A tyrosine, one helical turn from a tryptophan, marks a site where aromatic and aliphatic side chains lie among glutamates. The target is tubulin-specific chaperone A from Wallemia, or possibly one domain of it, and the binder is an antibody Fv.

Target sequence: MDYDRQLKIREGVVRRLTKELAMYKEEVEQGEVALSKISDSEDNAEWRRGYQGKLIDESKKLVLDTQQRLSSAEKQLNELRKD

Starting design: VH: QVQLVQSGAEVKKPGSSVKVSCKASGGTFRLSLLSWVRQAPGQGLEWMGWIRPVSGLTNYAQKFQGRVIITADESSNTAYMELNSLKSEDTAVYYCAKYGGPNDSLYSFFFEGIEDIWGQGTMVTVSS VL: DIVLTQTPLSLPVSLGDQASISCRSSQSLLTYFGYIFLHWYLQKPGQSPKLLIYKVSERASGVPDRFSGSGSGTDFTLKISRVEAEDLGVYFCSQNLYPGKMTFGAGTKLELK

Every structure and outcome here is a computed prediction, and none has been checked by experiment. Numbering runs sequentially along each chain, without an antibody scheme. Binder residues are marked heavy or light, and unmarked residues belong to the target.

## Design 1

Do heavy F109M and light K101N make the antibody bind better? Yes, predicted binding goes up, and this becomes the current lead. In CDR-L3, light Lys101 rests against Trp47, whereas the shorter asparagine meets Tyr51. Heavy position 109 makes no lasting contact either way, but nearby heavy Phe111 now reaches Gln30. Either mutation could be responsible.

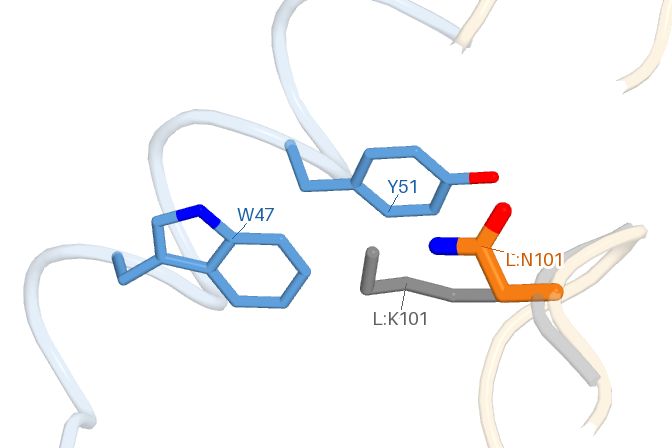
Light K101N beside Trp47 and Tyr51, with the old side chain gray, the new one orange and target residues blue. These views use one predicted model apiece and draw its polar contacts as dashes; only those that persist from model to model count as bonds in the text.

## Design 2

What happens when the binder carries heavy Y107L and light Y32R? Predicted binding deteriorates sharply, and no reliable complex emerges. Heavy Tyr107, in CDR-H3, lies over Glu27, Gln30 and Gly31 and hydrogen-bonds to Gln52, which leucine's side chain cannot do. Light Tyr32, in CDR-L1, touches Ala34, Lys37, Ile38 and Arg48, a basic patch that may repel arginine.

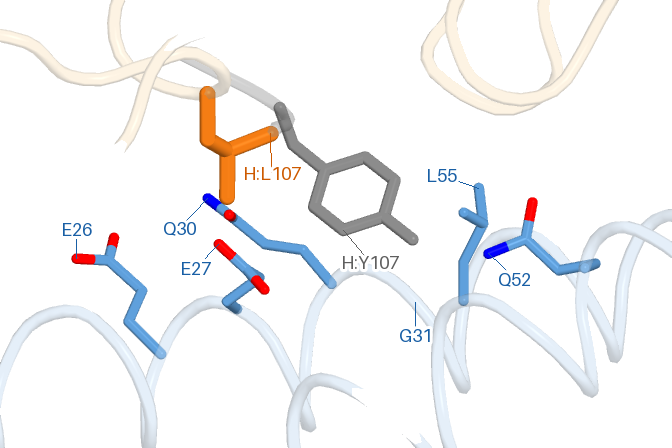
Heavy Y107L overlaid on the earlier pose, near Glu27, Gln30 and Gln52.

## Design 3

After heavy W50F, N103I and Y107R, how well does this antibody bind? Far less well, by prediction, and its placement is uncertain. Heavy Trp50 covers Tyr51 and Leu55, while heavy Asn103 only grazes Met23. Shrinking the tryptophan and removing the ring of heavy Tyr107 plausibly sacrifices packing in two places.

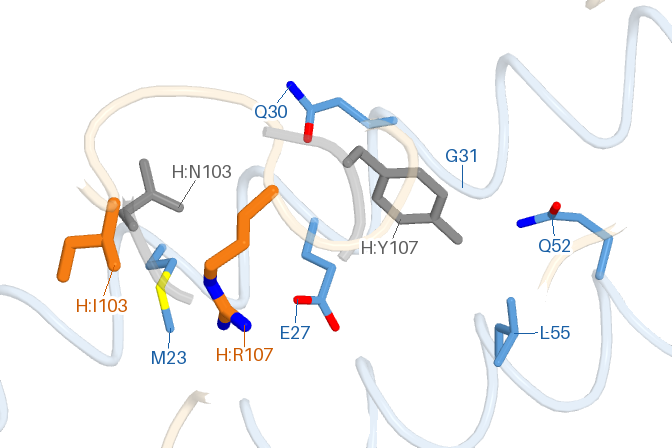
Heavy Y107R and N103I overlaid on the earlier pose, near Met23, Glu27 and Gln52.

## Design 4

What happens to binding with heavy R30S and L57V? It is predicted to fall steeply, with no dependable pose. Heavy Arg30 forms a salt bridge with Glu20, despite sitting near Arg16 and Arg69. Serine gives up that bridge, and valine may be too short to lean on Lys54 and Glu58 as heavy Leu57 does.

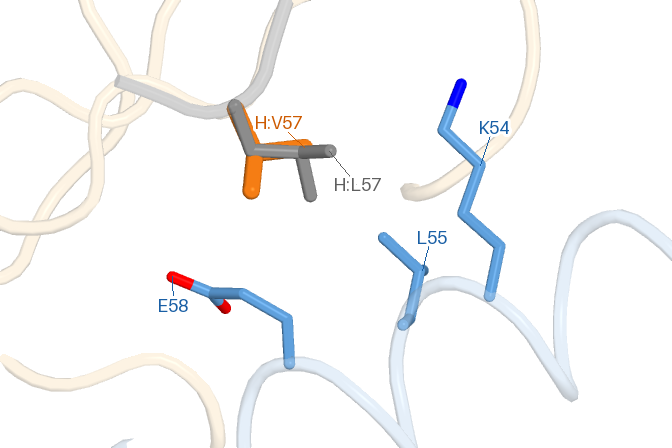
Heavy L57V overlaid on the earlier pose, near Lys54, Leu55 and Glu58.

## Design 5

Would you call heavy S55N with T58L a gain or a loss? Seemingly a large loss in computed binding. In CDR-H2, heavy Ser55 hydrogen-bonds to Glu58, and heavy Thr58 makes a backbone hydrogen bond to Lys54. Both bonds disappear, as do the salt bridge from heavy Arg52 to Glu58 and some packing around Leu55. New contacts, the asparagine against Leu62 and heavy Leu31 against Tyr24, apparently cannot compensate.

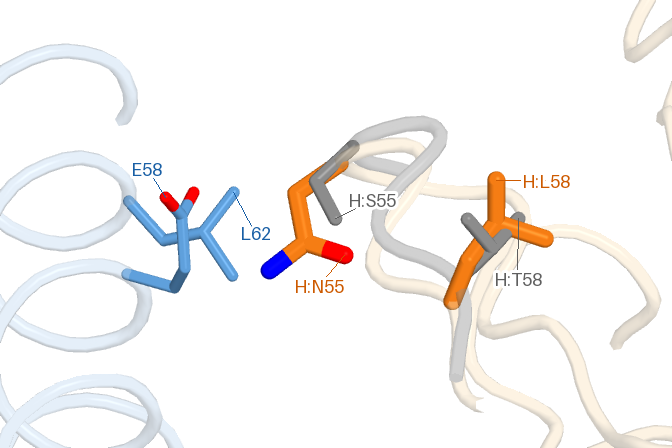
Heavy S55N and T58L with Glu58 and Leu62.

## Design 6

Might heavy Y107G with F111Y bind more poorly? Yes, much poorer binding is expected, and the complex is unresolved. Glycine removes the whole side chain that reaches Gln52 and may loosen CDR-H3. The hydroxyl added to heavy Phe111, beside Gln30, cannot be judged separately.

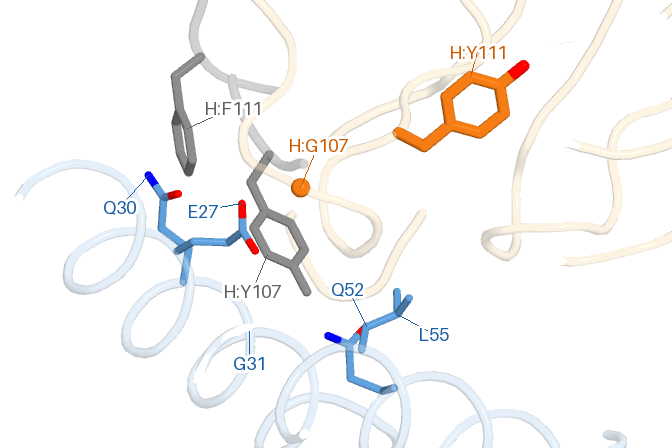
Heavy Y107G and F111Y overlaid on the earlier pose, near Glu27, Gln30 and Gln52.

## Design 7

Do heavy R52N and V54Y with light Y32E improve binding? No, it is predicted to be far worse, with no convincing arrangement. Heavy Arg52 pairs with both Glu27 and Glu58, and neutral asparagine cannot form those salt bridges. Tyrosine may crowd the spot where heavy Val54 meets Leu62, and light Tyr32 loses the side chain that hydrogen-bonds to Arg48.

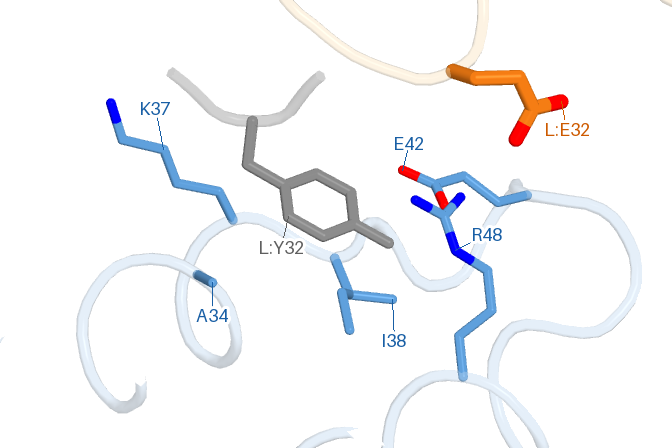
Light Y32E overlaid on the earlier pose, near Ala34, Lys37 and Arg48.

## Design 8

What happens when the binder carries heavy M109F and light N101R? Modelled binding deteriorates badly, and the pose becomes unreliable. The first mutation restores the starting phenylalanine. The second replaces the small amide beside Tyr51 with a long, charged side chain, which may fit poorly there.

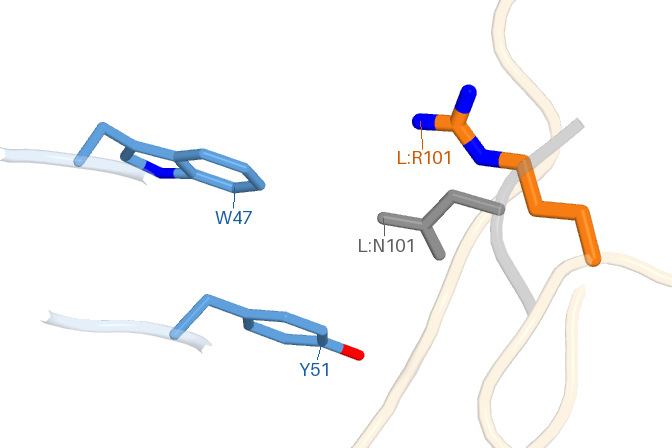
Light N101R with Trp47 and Tyr51.

## Design 9

After heavy I114E and light N101H, how well does the antibody bind? About as well as before, by prediction, so neither mutation is kept. Histidine retains the contact with Tyr51 and adds Trp47, while heavy Phe111 lets go of Gln30, perhaps an even trade. Heavy position 114 has no stable contact before or after.

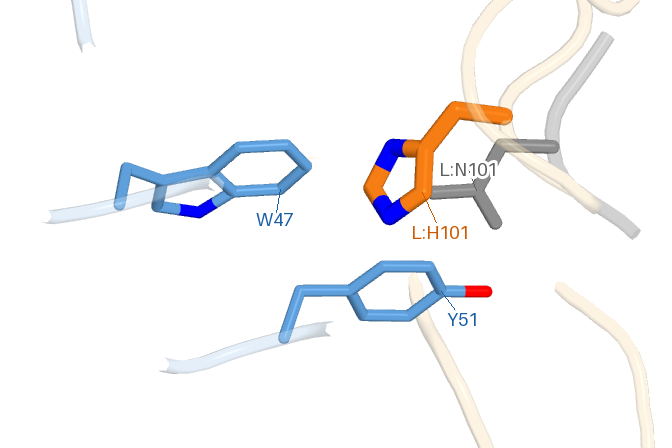
Light N101H with Trp47 and Tyr51.

## Design 10

Where does binding go in the heavy S55R and L57H variant? Far down, in the prediction, leaving no trustworthy pose. Both original residues touch Glu58, so a positive charge looks attractive. Yet arginine may be too long for the place where serine hydrogen-bonds, and histidine offers less hydrophobic surface than leucine.

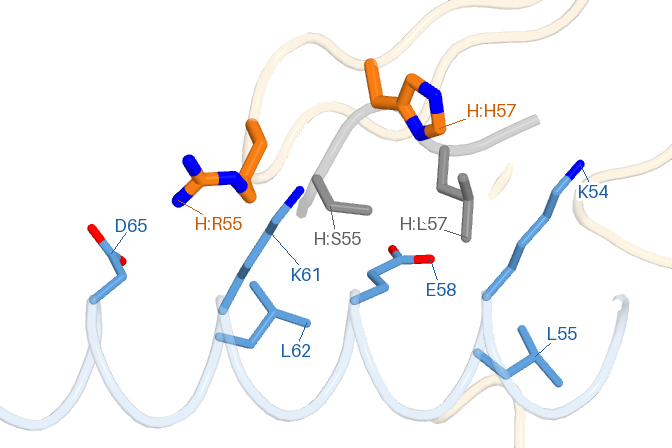
Heavy S55R and L57H with Lys54, Glu58, Lys61 and Leu62.

## Design 11

Is heavy L57F with D104H a gain or a loss, in your view? Seemingly a gain in predicted binding, and both mutations join the current lead. Phenylalanine keeps the leucine's contact with Glu58 but not Lys54. Heavy Asp104 brushes Met23 and Glu27, and histidine only Met23, so the swap may ease repulsion between acids. The contacts hardly explain the gain, since heavy Trp50 leaves Tyr51, heavy Arg52 leaves Glu58, and heavy Thr58 loses its bond to Lys54.

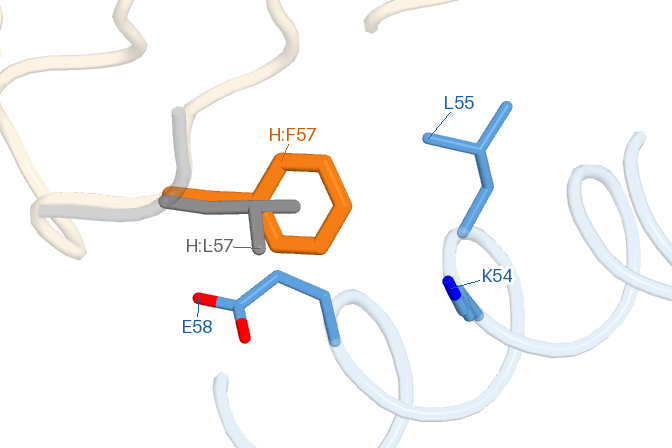
Heavy L57F with Lys54, Leu55 and Glu58.

## Design 12

Should we expect poorer binding from heavy R52H, N103W and S105T? Yes, far poorer binding is predicted, without a settled pose. Histidine is shorter than arginine and mostly neutral, so it probably forfeits the salt bridge to Glu27. The other two mutations add bulk beside Met23.

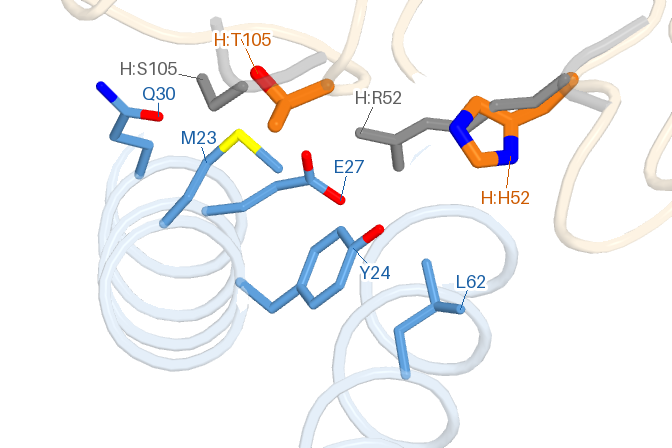
Heavy R52H and S105T overlaid on the earlier pose, near Met23, Tyr24 and Glu27.

## Design 13

Do heavy L33V and light I36T strengthen binding? No, computed binding stays about the same, and the current lead stands. Neither position, each in its chain's first CDR, holds on to the target before or after, which may be why smaller side chains are tolerated.

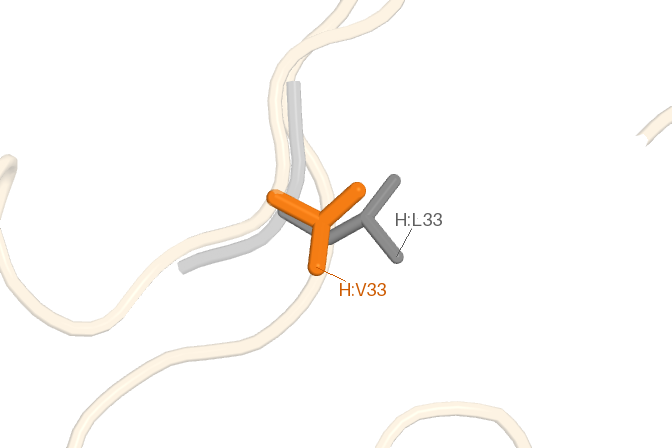
Heavy L33V, with no target residue close enough to draw.

## Design 14

What happens when CDR-H3 carries heavy Y99P and F110L? Predicted binding deteriorates. Neither original residue steadily touches the target, and the new leucine only skims Glu27. Heavy Ser55 gains Leu62, but heavy Leu106 loses Leu55 and its backbone hydrogen bond to Glu27, and light Asn101 loses a hydrogen bond to Tyr51. Proline may reshape the loop from its base.

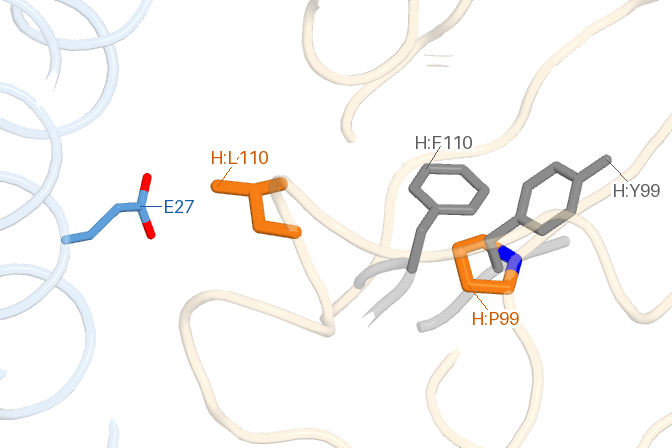
Heavy F110L and Y99P with Glu27, the old binder overlaid on the new pose.

## Design 15

After heavy L33V and P102K, how well does the antibody bind? Probably about as well as before, says the prediction, and neither mutation is carried forward. Old and new residues alike lack persistent target contacts, which fits the level result.

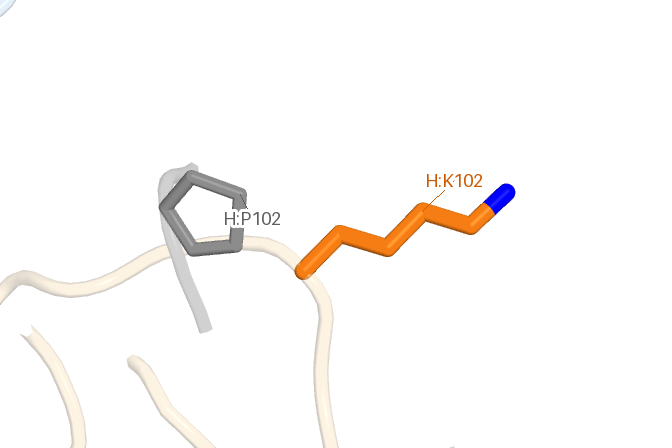
Heavy P102K, the old binder overlaid on the new pose, with no target residue close enough to draw.

## Design 16

What becomes of binding with heavy N103Q, S105G and Y107F? It is predicted to drop greatly. Phenylalanine still covers Glu27, Gln30 and Gly31, but lacks the hydroxyl that bonds to Gln52. That bond is a likely cause, though glycine also loosens the contact with Met23. Glutamine, like the asparagine before it, only grazes that methionine.

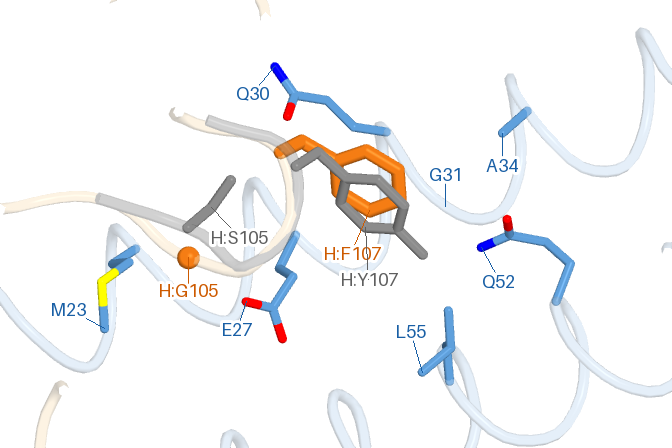
Heavy Y107F and S105G with Met23, Glu27, Gln30 and Gln52.

## Design 17

Would you judge heavy L31F, F110L and E115Y a gain or a loss? Seemingly a gain in modelled binding, and this becomes the current lead. In CDR-H1, heavy Leu31 scarcely reaches Glu20 and Tyr24, whereas the larger phenylalanine settles against Glu20 and Met23. Heavy Leu110 takes over Leu55 from heavy Leu106, and heavy Tyr115 makes no lasting contact. Heavy Ser55 picks up Leu62, while hydrogen bonds to Glu58 and Glu27 are lost. Added hydrophobic packing may outweigh them, but heavy F110L also appears in Design 14, so it cannot take the credit alone.

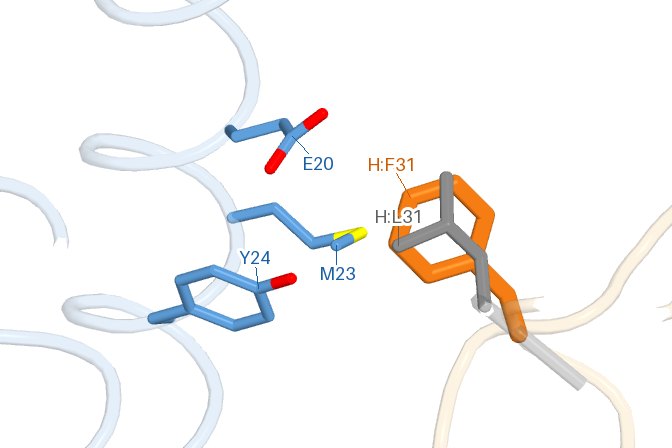
Heavy L31F with Glu20, Met23 and Tyr24.

## Design 18

Might heavy S55W with light Y98E bind more poorly? Yes, much weaker binding is expected, and no credible complex forms. Tryptophan may be too bulky where heavy Ser55 meets Leu62. Light Tyr98 hydrogen-bonds to Asn44 and lies against Trp47 and Arg48, and glutamate cannot supply its flat aromatic face.

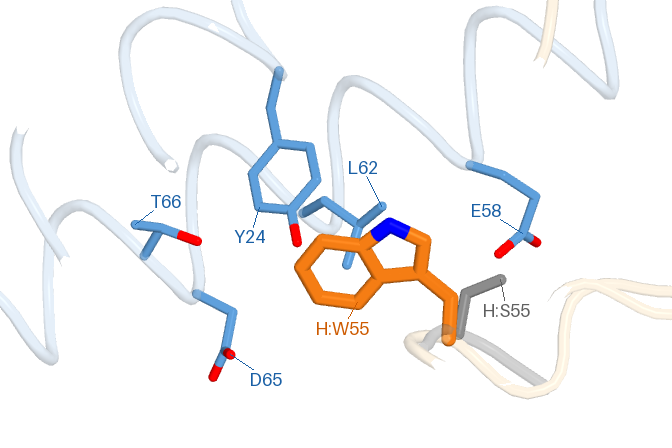
Heavy S55W overlaid on the earlier pose, near Tyr24, Glu58 and Leu62.

## What the predictions favor

Design 17 is the best overall, with predicted binding far better than the start and a confidently modelled interface. It carries heavy L31F, L57F, D104H, F109M, F110L and E115Y, plus light K101N.

Final design: VH: QVQLVQSGAEVKKPGSSVKVSCKASGGTFRFSLLSWVRQAPGQGLEWMGWIRPVSGFTNYAQKFQGRVIITADESSNTAYMELNSLKSEDTAVYYCAKYGGPNHSLYSMLFEGIYDIWGQGTMVTVSS VL: DIVLTQTPLSLPVSLGDQASISCRSSQSLLTYFGYIFLHWYLQKPGQSPKLLIYKVSERASGVPDRFSGSGSGTDFTLKISRVEAEDLGVYFCSQNLYPGNMTFGAGTKLELK

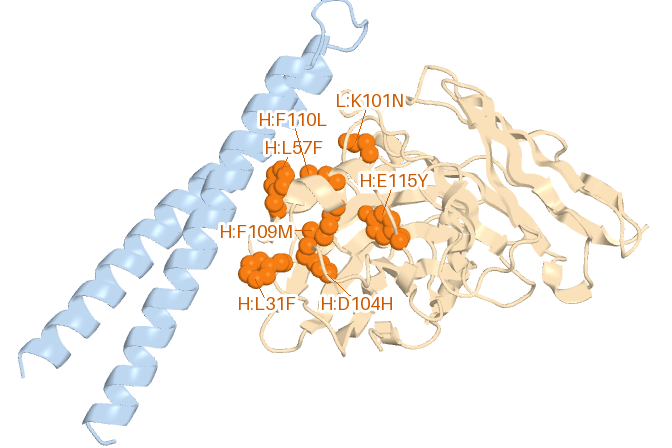
The final complex, with the target pale blue, the binder pale orange and side chains that differ from the start as orange spheres.

So what does this target want? The predictions favor hydrophobic cover along its helices: heavy Trp50, Phe57 and Leu110 around Leu55, and heavy Phe31 against Met23. They favor tyrosines at heavy 107, bonding to Gln52, at light 98, beside Trp47, and at light 32, against Ala34 and Lys37. Arginines at heavy 30 and 52 answer Glu20 and Glu27, while asparagine or histidine at light 101 suits Tyr51.

Because the mutations come in groups, each preference is an inference. The most consistent warnings are against replacing heavy Tyr107 or Arg52, enlarging heavy Ser55, and putting a charge in place of light Tyr32: every design that does any of these is predicted to bind far worse.